Engineer: The target is the mitomycin resistance protein from the Terrabacteria group, possibly just one domain of it: MHDDNLRQLTTIPNVGPAIARRLLRLGITSPAGLRDQDPEDLFVRCSLLAGHPEDPCLLDTLRAAVDVANGEPPRPWWHYSRERKLSRI
The starting binder is a nanobody: EVQLQESGGGLVQAGGSLRLSCAASGSLSSVFYRGWYRQAPGKQREVVAVIKTNGKEFYVDSVKGRFTISRDNAKNTVYLQMNSLKPEDTAVYYCNVFRLGDDASEEWGKGTLVTVSS

The predicted pose of the binder on its target:
């Protein structure tokens, strides 16, 4: 049950077991569950569960995962880190 | 940098209400969310509620339905309306700014004490 969900979630590029467990706690049980999700809202929800803000790399990974779920080609995580830093202006 | 000033704390009977305010002066650039944390005696500081810059509100389960976070952008102020207060809500309440740019950072107010008597 949880093991099968974790296996499916970890097929997502850049998503390892730790991130997959976060997604499960949010009720996302499969890669399809990320379609049309807002990665910033996912980041905030993860941070509330943690009791403190999560690392920005989590947001970068969530953006990458949502893009793949929406049908975009995979991109390396540093692409999202760079875009986050540039959008700050 | 930003300076954060909380107000509105005090002593209240269980079942009562309080409204906390947090005025910000200075820069709010790259702010991802603003919010409220609390720290009860002998416990670690914990998040209570946050509001994203787009206005979307998020709450921990223990306060859902009782607390409301809101903002007034013209005054650079965030509020926490606390209804149906319980003795376990007794804590120092801190307002918080979380920035997410090149580096993540948090900025904190000095806190305001809320005491809920039974």
């Amino acid at each position: 049950m949880h093991d099968d969900n974790l296996r499916q979630l970890t097929t997502i590029p850049n998503v390892g077991p730790a991130i997959a467990r976060r997604l499960l706690r949010l009720g996302i049980t499969s890669p399809a569950g990320l379609r049309d999700q807002d990665p910033e809202d996912l980041f905030v929800r993860c941070s509330l569960l943690a009791g403190h803000p999560e690392d920005p790399c989590l947001l970068d990974t969530l953006r990458a995962a949502v893009d793949v779920a929406n049908g975009e080609p995979p991109r390396p995580w540093w692409h999202y880190s760079r875009e986050r830093k540039l959008s700050r202006i | 940098e930003v300076q954060l000033q909380e107000s509105g704390g005090g002593l209240v009977q269980a079942g009562g209400s309080l409204r906390l305010s947090c005025a910000a002066s200075g820069s709010l650039s790259s702010v991802f969310y603003r919010g409220w944390y609390r720290q009860a005696p002998g416990k670690q500081r914990e998040v209570v509620a946050v509001i994203k810059t787009n206005g979307k509100e998020f709450y921990v389960d223990s306060v859902k339905g009782r607390f409301t976070i809101s903002r007034d952008n013209a005054k650079n102020t965030v509020y926490l309306q606390m209804n149906s207060l319980k003795p376990e809500d007794t804590a120092v309440y801190y307002c918080n700014v979380f920035r997410l740019g090149d580096d993540a950072s948090e900025e904190w107010g000095k806190g305001t004490l809320v005491t809920v008597s039974s």
Both chains are numbered sequentially. Where does the nanobody sit?

Analyst: Every structure and binding outcome we discuss is a computer prediction, not a measurement. In the model, the binder covers a greasy patch on the target's helices: F43, V44, L48, P56 and L59. Acidic E40 and D41 lie on one side of it, basic R84, K85 and R88 on another, and a loop with G51 and P53 completes the site. Binder F32 and Y33 (CDR1) and F98 and L100 (CDR3) rest on the greasy part. In CDR2, F58 covers D41, V44, R45 and L48, while K52 and K56 pair with the acids. D102 (CDR3) forms a salt bridge with R88.

Engineer: The first mutant is F58L+F98Y+D102Y+D103G. How does it compare with the start?

Analyst: The predicted effect is strongly negative, so the start remains the incumbent. The model gives no reliable placement for this mutant, leaving no new contacts to read. In the incumbent, F58 spreads over four target residues, and leucine offers a smaller, non-aromatic surface there. That may contribute, but four swaps came together and D103 had no steady contact to lose.

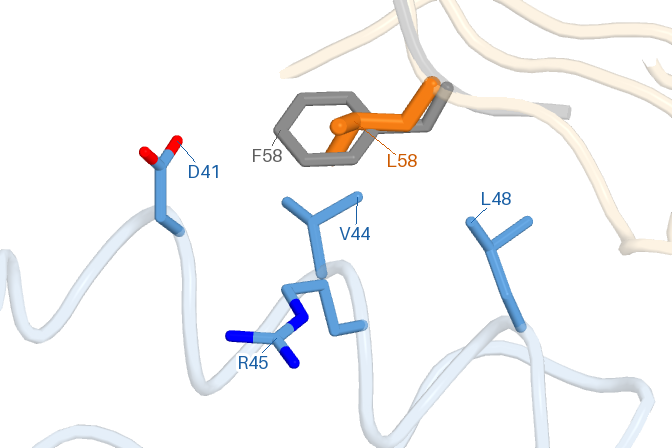
Close-up of F58L, with target residues D41, V44, R45 and L48; the old side chain is gray, the new one orange and the target blue. These views use one predicted model apiece and draw its polar contacts as dashes; the text counts only contacts that most of the models share.

Engineer: Next, S30G+F98Y+G101Y on the starting design. What happens?

Analyst: Predicted affinity increases, and this mutant becomes the incumbent. Y98 keeps its contact with target P53 but gives up F43. G101 had only a backbone hydrogen bond to R84; Y101 lies against R84 with its side chain instead. A likely reason for the gain is that tyrosine supplies a broad surface where glycine had no side chain. Residue 30 merely grazes R88 before and after. The shares of the three swaps can't be separated.

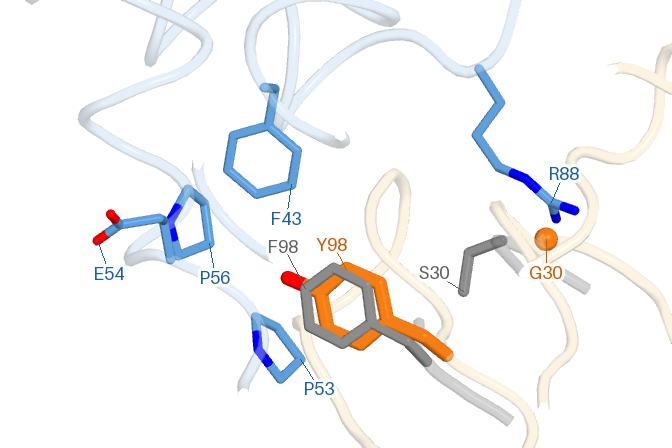
Close-up of F98Y and S30G, with target residues F43, P53, E54, P56 and R88.

Engineer: And Y33W+F58Y+Y98L on that incumbent?

Analyst: It is expected to be a stronger binder, and it takes over as the incumbent. Y33 touched only V44, whereas W33 also reaches S47 and P53. Y58 keeps the contacts with D41, V44 and R45 and adds a hydrogen bond to D41. L98 still rests on P53. The larger tryptophan and the tyrosine's added polar group plausibly help, although K52 loses its salt bridge with D41 in the same model.

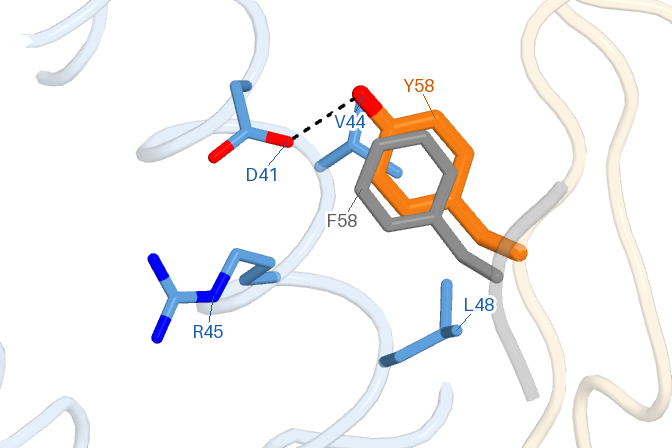
Close-up of F58Y, with target residues D41, V44, R45 and L48.

Engineer: Now G30F+F32L+A104Y. Does extra bulk at 30 and 104 matter?

Analyst: This mutant is predicted to bind far more weakly, so the incumbent stays. The bulk does find contacts: F30 lies on R88, and Y104 adds P53 to P56. Elsewhere, L32 keeps E40 and F43 but loses V44, L100 leaves F43 and E106 leaves P53. The smaller, non-aromatic leucine at 32 may fill the greasy patch less well, though the swaps are not isolated.

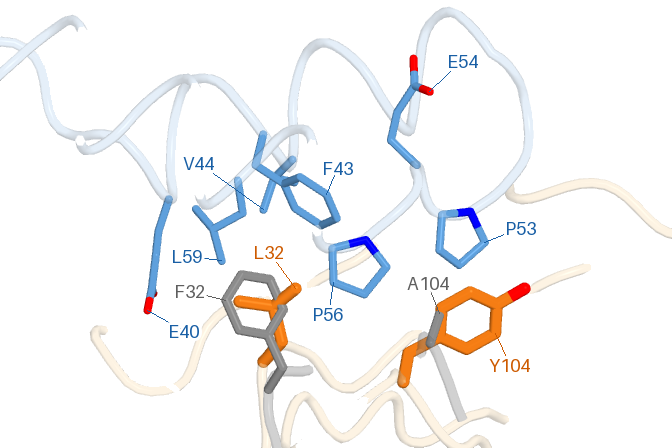
Close-up of F32L and A104Y, with target residues E40, F43, V44, P53, E54, P56 and L59.

Engineer: What about F32E+L100F+Y101Q?

Analyst: A large drop in predicted affinity; the incumbent is unchanged. No trustworthy pose emerges. F32 had covered E40, F43 and V44, so glutamate would put a negative charge beside acidic E40 and among greasy residues, a probable contributor. The parts played by F100 and Q101 are unclear.

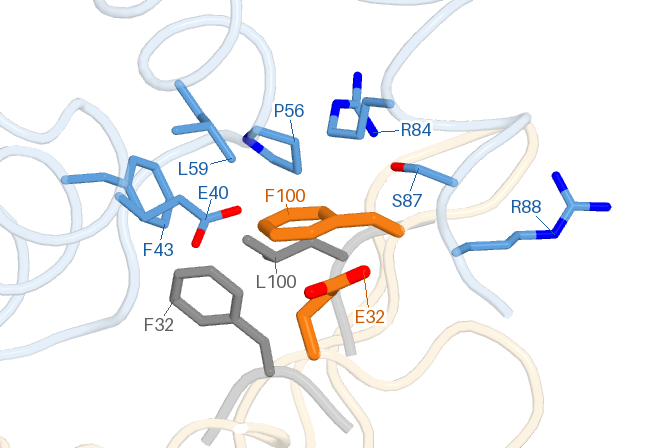
Close-up of L100F and F32E, with target residues E40, F43, P56, L59, R84, S87 and R88.

Engineer: Then V31I+L100I+Y101V, all greasy replacements?

Analyst: The predicted effect is close to nil, and the incumbent is kept. I100 trades F43 for P56 and gains a backbone hydrogen bond to R84. V101 keeps its own backbone bond to R84 but swaps contact with R88 for K85, while D102 lets go of K85. Losses and gains may roughly cancel.

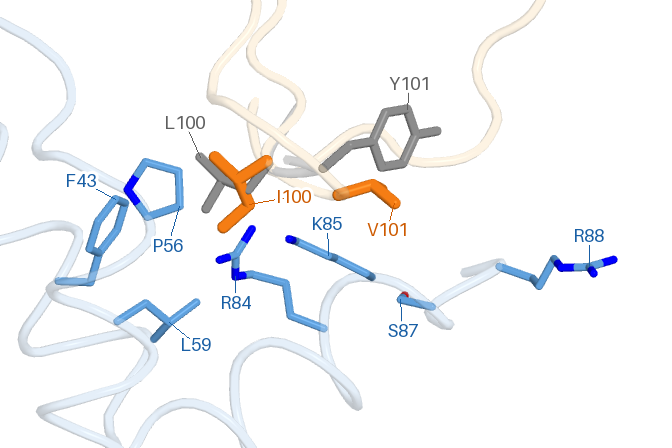
Close-up of L100I and Y101V, with target residues F43, P56, L59, R84, K85, S87 and R88.

Engineer: The next mutant is T53D+L98Y+D102Y+A104P. It removes one acid and adds another.

Analyst: The predicted effect is positive, and this mutant is the new incumbent. Y98 covers F43 as well as P53. Y102 gives up D102's salt bridge with K85, but lies on R88 and makes a backbone-to-backbone hydrogen bond with R84. P104 keeps A104's contact with P56, and L100 now reaches P56 and L59. The extra aromatic surface is a reasonable explanation. D53 is a blemish, since it sits near E40 with the same charge; its own effect is not isolated.

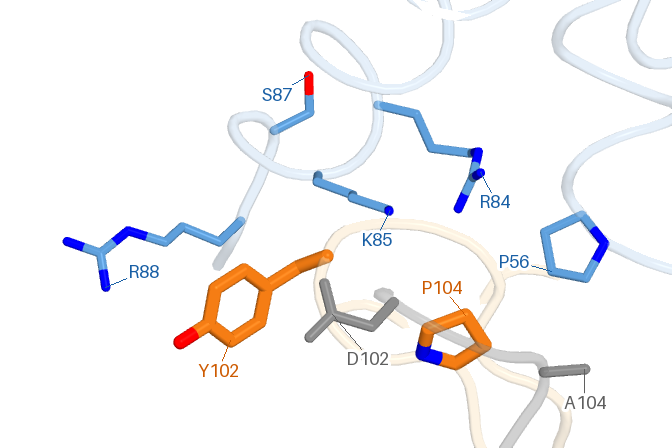
Close-up of D102Y and A104P, with the old binder laid onto the new pose and target residues P56, R84, K85, S87 and R88.

Engineer: On this incumbent, F32L+Y58F+L100Y?

Analyst: It is expected to be a much weaker binder, so the incumbent holds. Y100 gains hydrogen bonds to D60 and R63 but leaves F43. L32 again loses V44, and F58 loses both the hydrogen bond to D41 and the contact with L48. The new polar bonds apparently don't make up for the lost greasy contacts, though no single swap can be blamed.

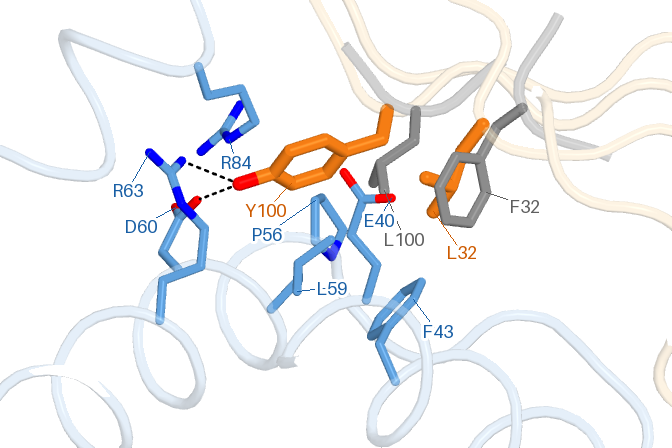
Close-up of L100Y and F32L, with target residues E40, F43, P56, L59, D60, R63 and R84.

Engineer: W33I+K56N+Y58H+P104G?

Analyst: Predicted affinity falls sharply, and the incumbent remains. The model can't settle on a pose. At stake were W33 on V44, S47 and P53, the K56 salt bridge with D41, Y58's broad contacts and P104 on P56. Neutral asparagine can't replace lysine's charge, and isoleucine is smaller than tryptophan, so several supports probably weaken together.

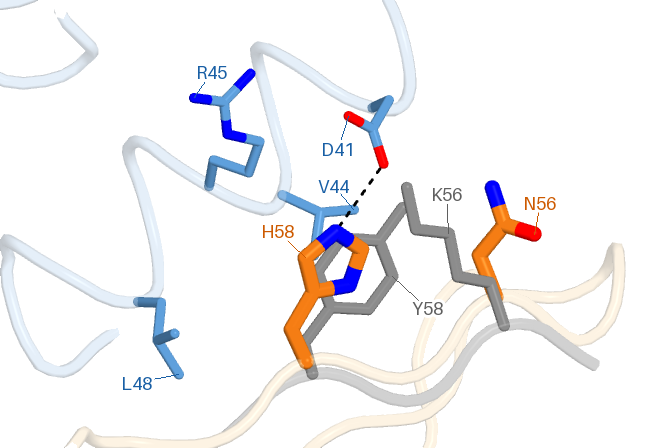
Close-up of Y58H and K56N, with target residues D41, V44, R45 and L48.

Engineer: F32V+K52I+L100E?

Analyst: The predicted effect is heavily negative; no change of incumbent. V32 has no steady contact with the target. I52 only grazes E40 and V44, and the salt bridge with E40 is gone. E100 abandons F43, P56, L59 and R84 for a glancing touch on R88. A charged side chain suits that greasy pocket poorly, which probably adds to the damage.

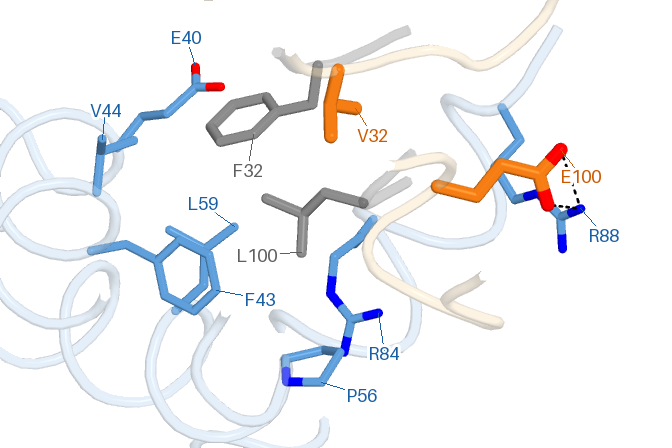
Close-up of L100E and F32V, with target residues E40, F43, V44, P56, L59, R84 and R88.

Engineer: S29F+Y58D+Y101G?

Analyst: Far weaker binding is predicted, and the incumbent stands. D58 sits close to D41 with the same charge, where Y58 had a hydrogen bond, and it also loses R45. G101 drops Y101's contacts with E40, L59, R84 and S87, leaving only a brush with P56. F29 still barely meets the target. Charge repulsion at 58 and lost surface at 101 both look harmful, but they were tried together.

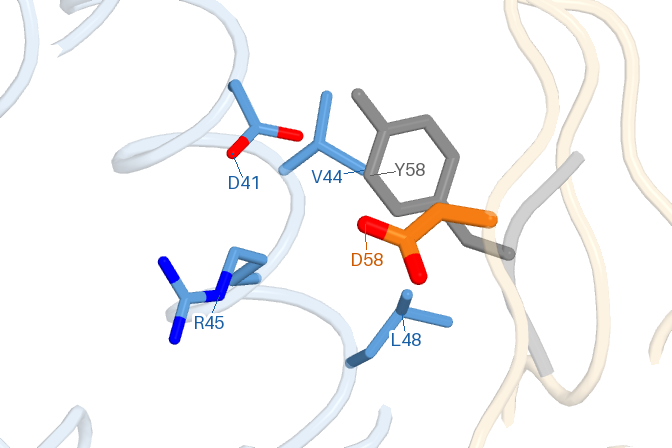
Close-up of Y58D, with target residues D41, V44, R45 and L48.

Engineer: Y58F+Y98F+Y102G+P104G?

Analyst: This one is predicted to be a weaker binder, by a plain rather than a large margin. The incumbent stays. F98 keeps both F43 and P53, so its contacts offer no reason for the drop. F58 loses the hydrogen bond to D41 and the contact with L48, while G102 and G104 only skim the target. The missing side chains at 102 and 104 are a plausible cause, along with the change at 58.

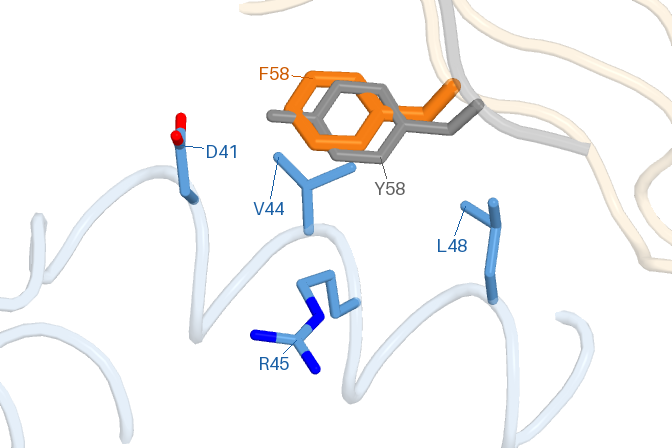
Close-up of Y58F, with target residues D41, V44, R45 and L48.

Engineer: F32E+K56L+L100F+Y101F?

Analyst: Predicted affinity decreases greatly, so the incumbent is retained. Again there is no dependable pose. K56L removes the positive partner of D41, F32E sets an acid near E40, and F101 lacks the hydroxyl that Y101 uses to hydrogen-bond E40. The charge changes are the likelier problem, but the model can't separate them.

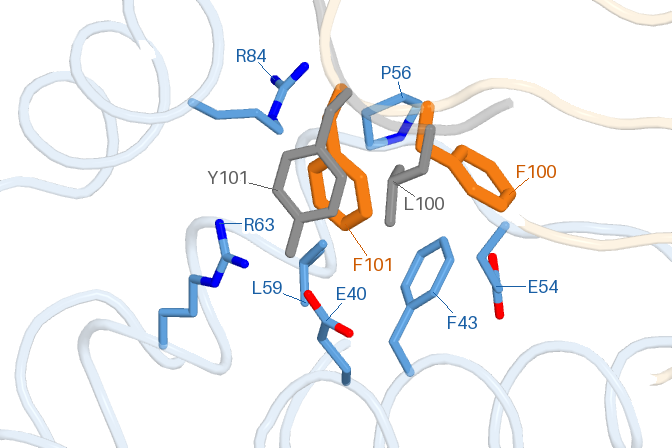
Close-up of Y101F and L100F, with target residues E40, F43, E54, P56, L59, R63 and R84.

Engineer: F32H+W33L+Y101I+Y102K?

Analyst: A much weaker binder is expected, and the incumbent is untouched. The placement is unreliable here too. Three of the four swaps remove large aromatics that touch the target, and K102 would bring a positive charge towards R84 and R88. Lost aromatic surface and like charges may both count.

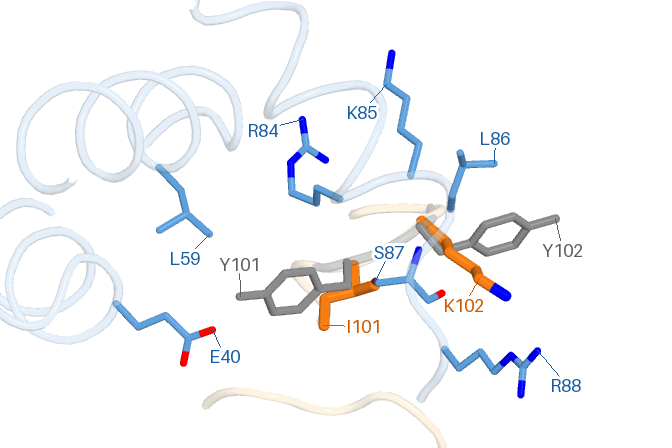
Close-up of Y101I and Y102K, with target residues E40, L59, R84, K85, L86, S87 and R88.

Engineer: S29N+F32M+V50G?

Analyst: The predicted effect is strongly negative, so the incumbent carries on. The binder settles in a different pose, with M32 grazing R35, V68, A69 and G71 rather than covering E40, F43 and V44. G50 has no side chain to rest on L48. Losing those greasy anchors may loosen the original placement, but the contacts don't show which swap shifts it.

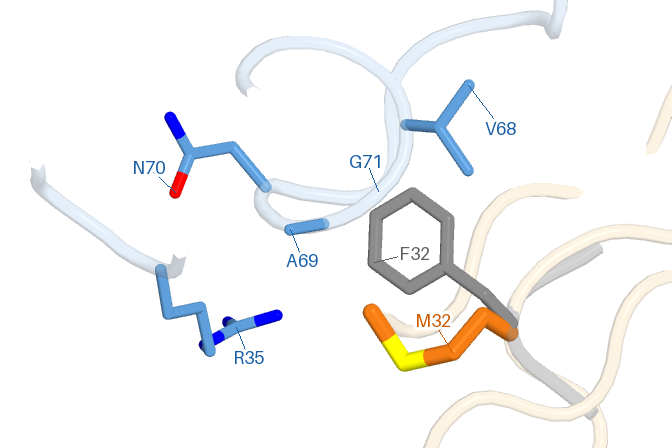
Close-up of F32M, with the old binder laid onto the new pose and target residues R35, V68, A69, N70 and G71.

Engineer: Y58L+L100F+Y102F?

Analyst: Predicted affinity drops by a large amount, and the incumbent survives. F100 keeps all four of L100's contacts, so the contacts don't incriminate it. L58 loses D41, including the hydrogen bond, and R45. F102 drops both the backbone bond with R84 and the contact with R88. Leucine's lack of a polar group at 58 is one likely factor; why 102 shifts is unclear.

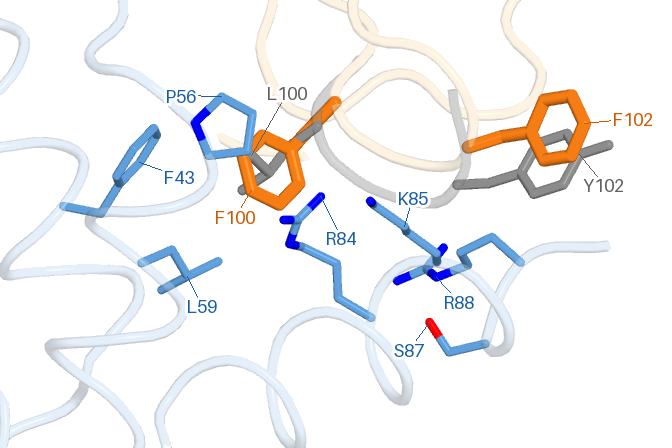
Close-up of L100F and Y102F, with target residues F43, P56, L59, R84, K85, S87 and R88.

Engineer: And K52S+Y59D+E106D?

Analyst: It is expected to be a weaker binder, though not drastically, and it isn't carried forward. S52 has no steady contact, so the salt bridge with E40 and the contact with V44 vanish. D106 only skims P53, where E106 rested firmly, and residue 59 barely meets L48 either way. The short, neutral serine can't replace lysine's charge, which probably matters most among the visible losses.

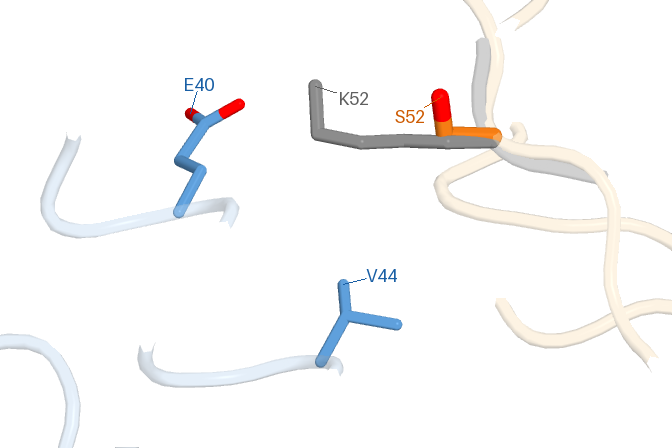
Close-up of K52S, with target residues E40 and V44.

Engineer: Which design finishes best?

Analyst: The T53D+L98Y+D102Y+A104P mutant, built on the two earlier gains. It is predicted to bind far better than the start, with a confident modelled interface. Against the start it carries S30G+Y33W+T53D+F58Y+F98Y+G101Y+D102Y+A104P.
Final design: EVQLQESGGGLVQAGGSLRLSCAASGSLSGVFWRGWYRQAPGKQREVVAVIKDNGKEYYVDSVKGRFTISRDNAKNTVYLQMNSLKPEDTAVYYCNVYRLYYDPSEEWGKGTLVTVSS

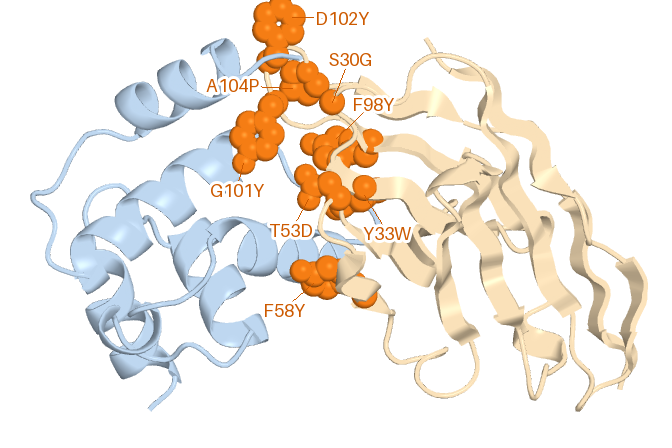
The whole final complex, with the target pale blue, the binder pale orange and the side chains that differ from the start shown as orange spheres.

Engineer: So what does this target want from a binder?

Analyst: The predictions favor large aromatics over the greasy patch, flanked by positive charge facing the acids. Keep F32 on F43 and V44: every mutant that replaces it, with L, E, V, H or M, is predicted to be far worse, though always alongside other swaps. W33 suits V44, S47 and P53, and both mutants with a smaller greasy residue there fail. At 58, tyrosine combines broad contact with a hydrogen bond to D41; avoid an acid there.

Keep lysine at 52 and 56 to face E40 and D41. At 100, a greasy side chain fits F43, P56 and L59; isoleucine appears in a neutral mutant, while glutamate looks unsuitable. Position 98 is more forgiving, since F, Y and L all keep P53. Tyrosines at 101 and 102 cover the R84 to R88 side, although valine at 101 is also part of that neutral mutant. Proline at 104 keeps P56 covered, and glycine there loses most of that contact.

Above all, avoid acids beside E40 or D41. D53 is a tolerated exception whose own value remains untested. Most swaps arrived in groups, so these are preferences to test one at a time, not settled rules.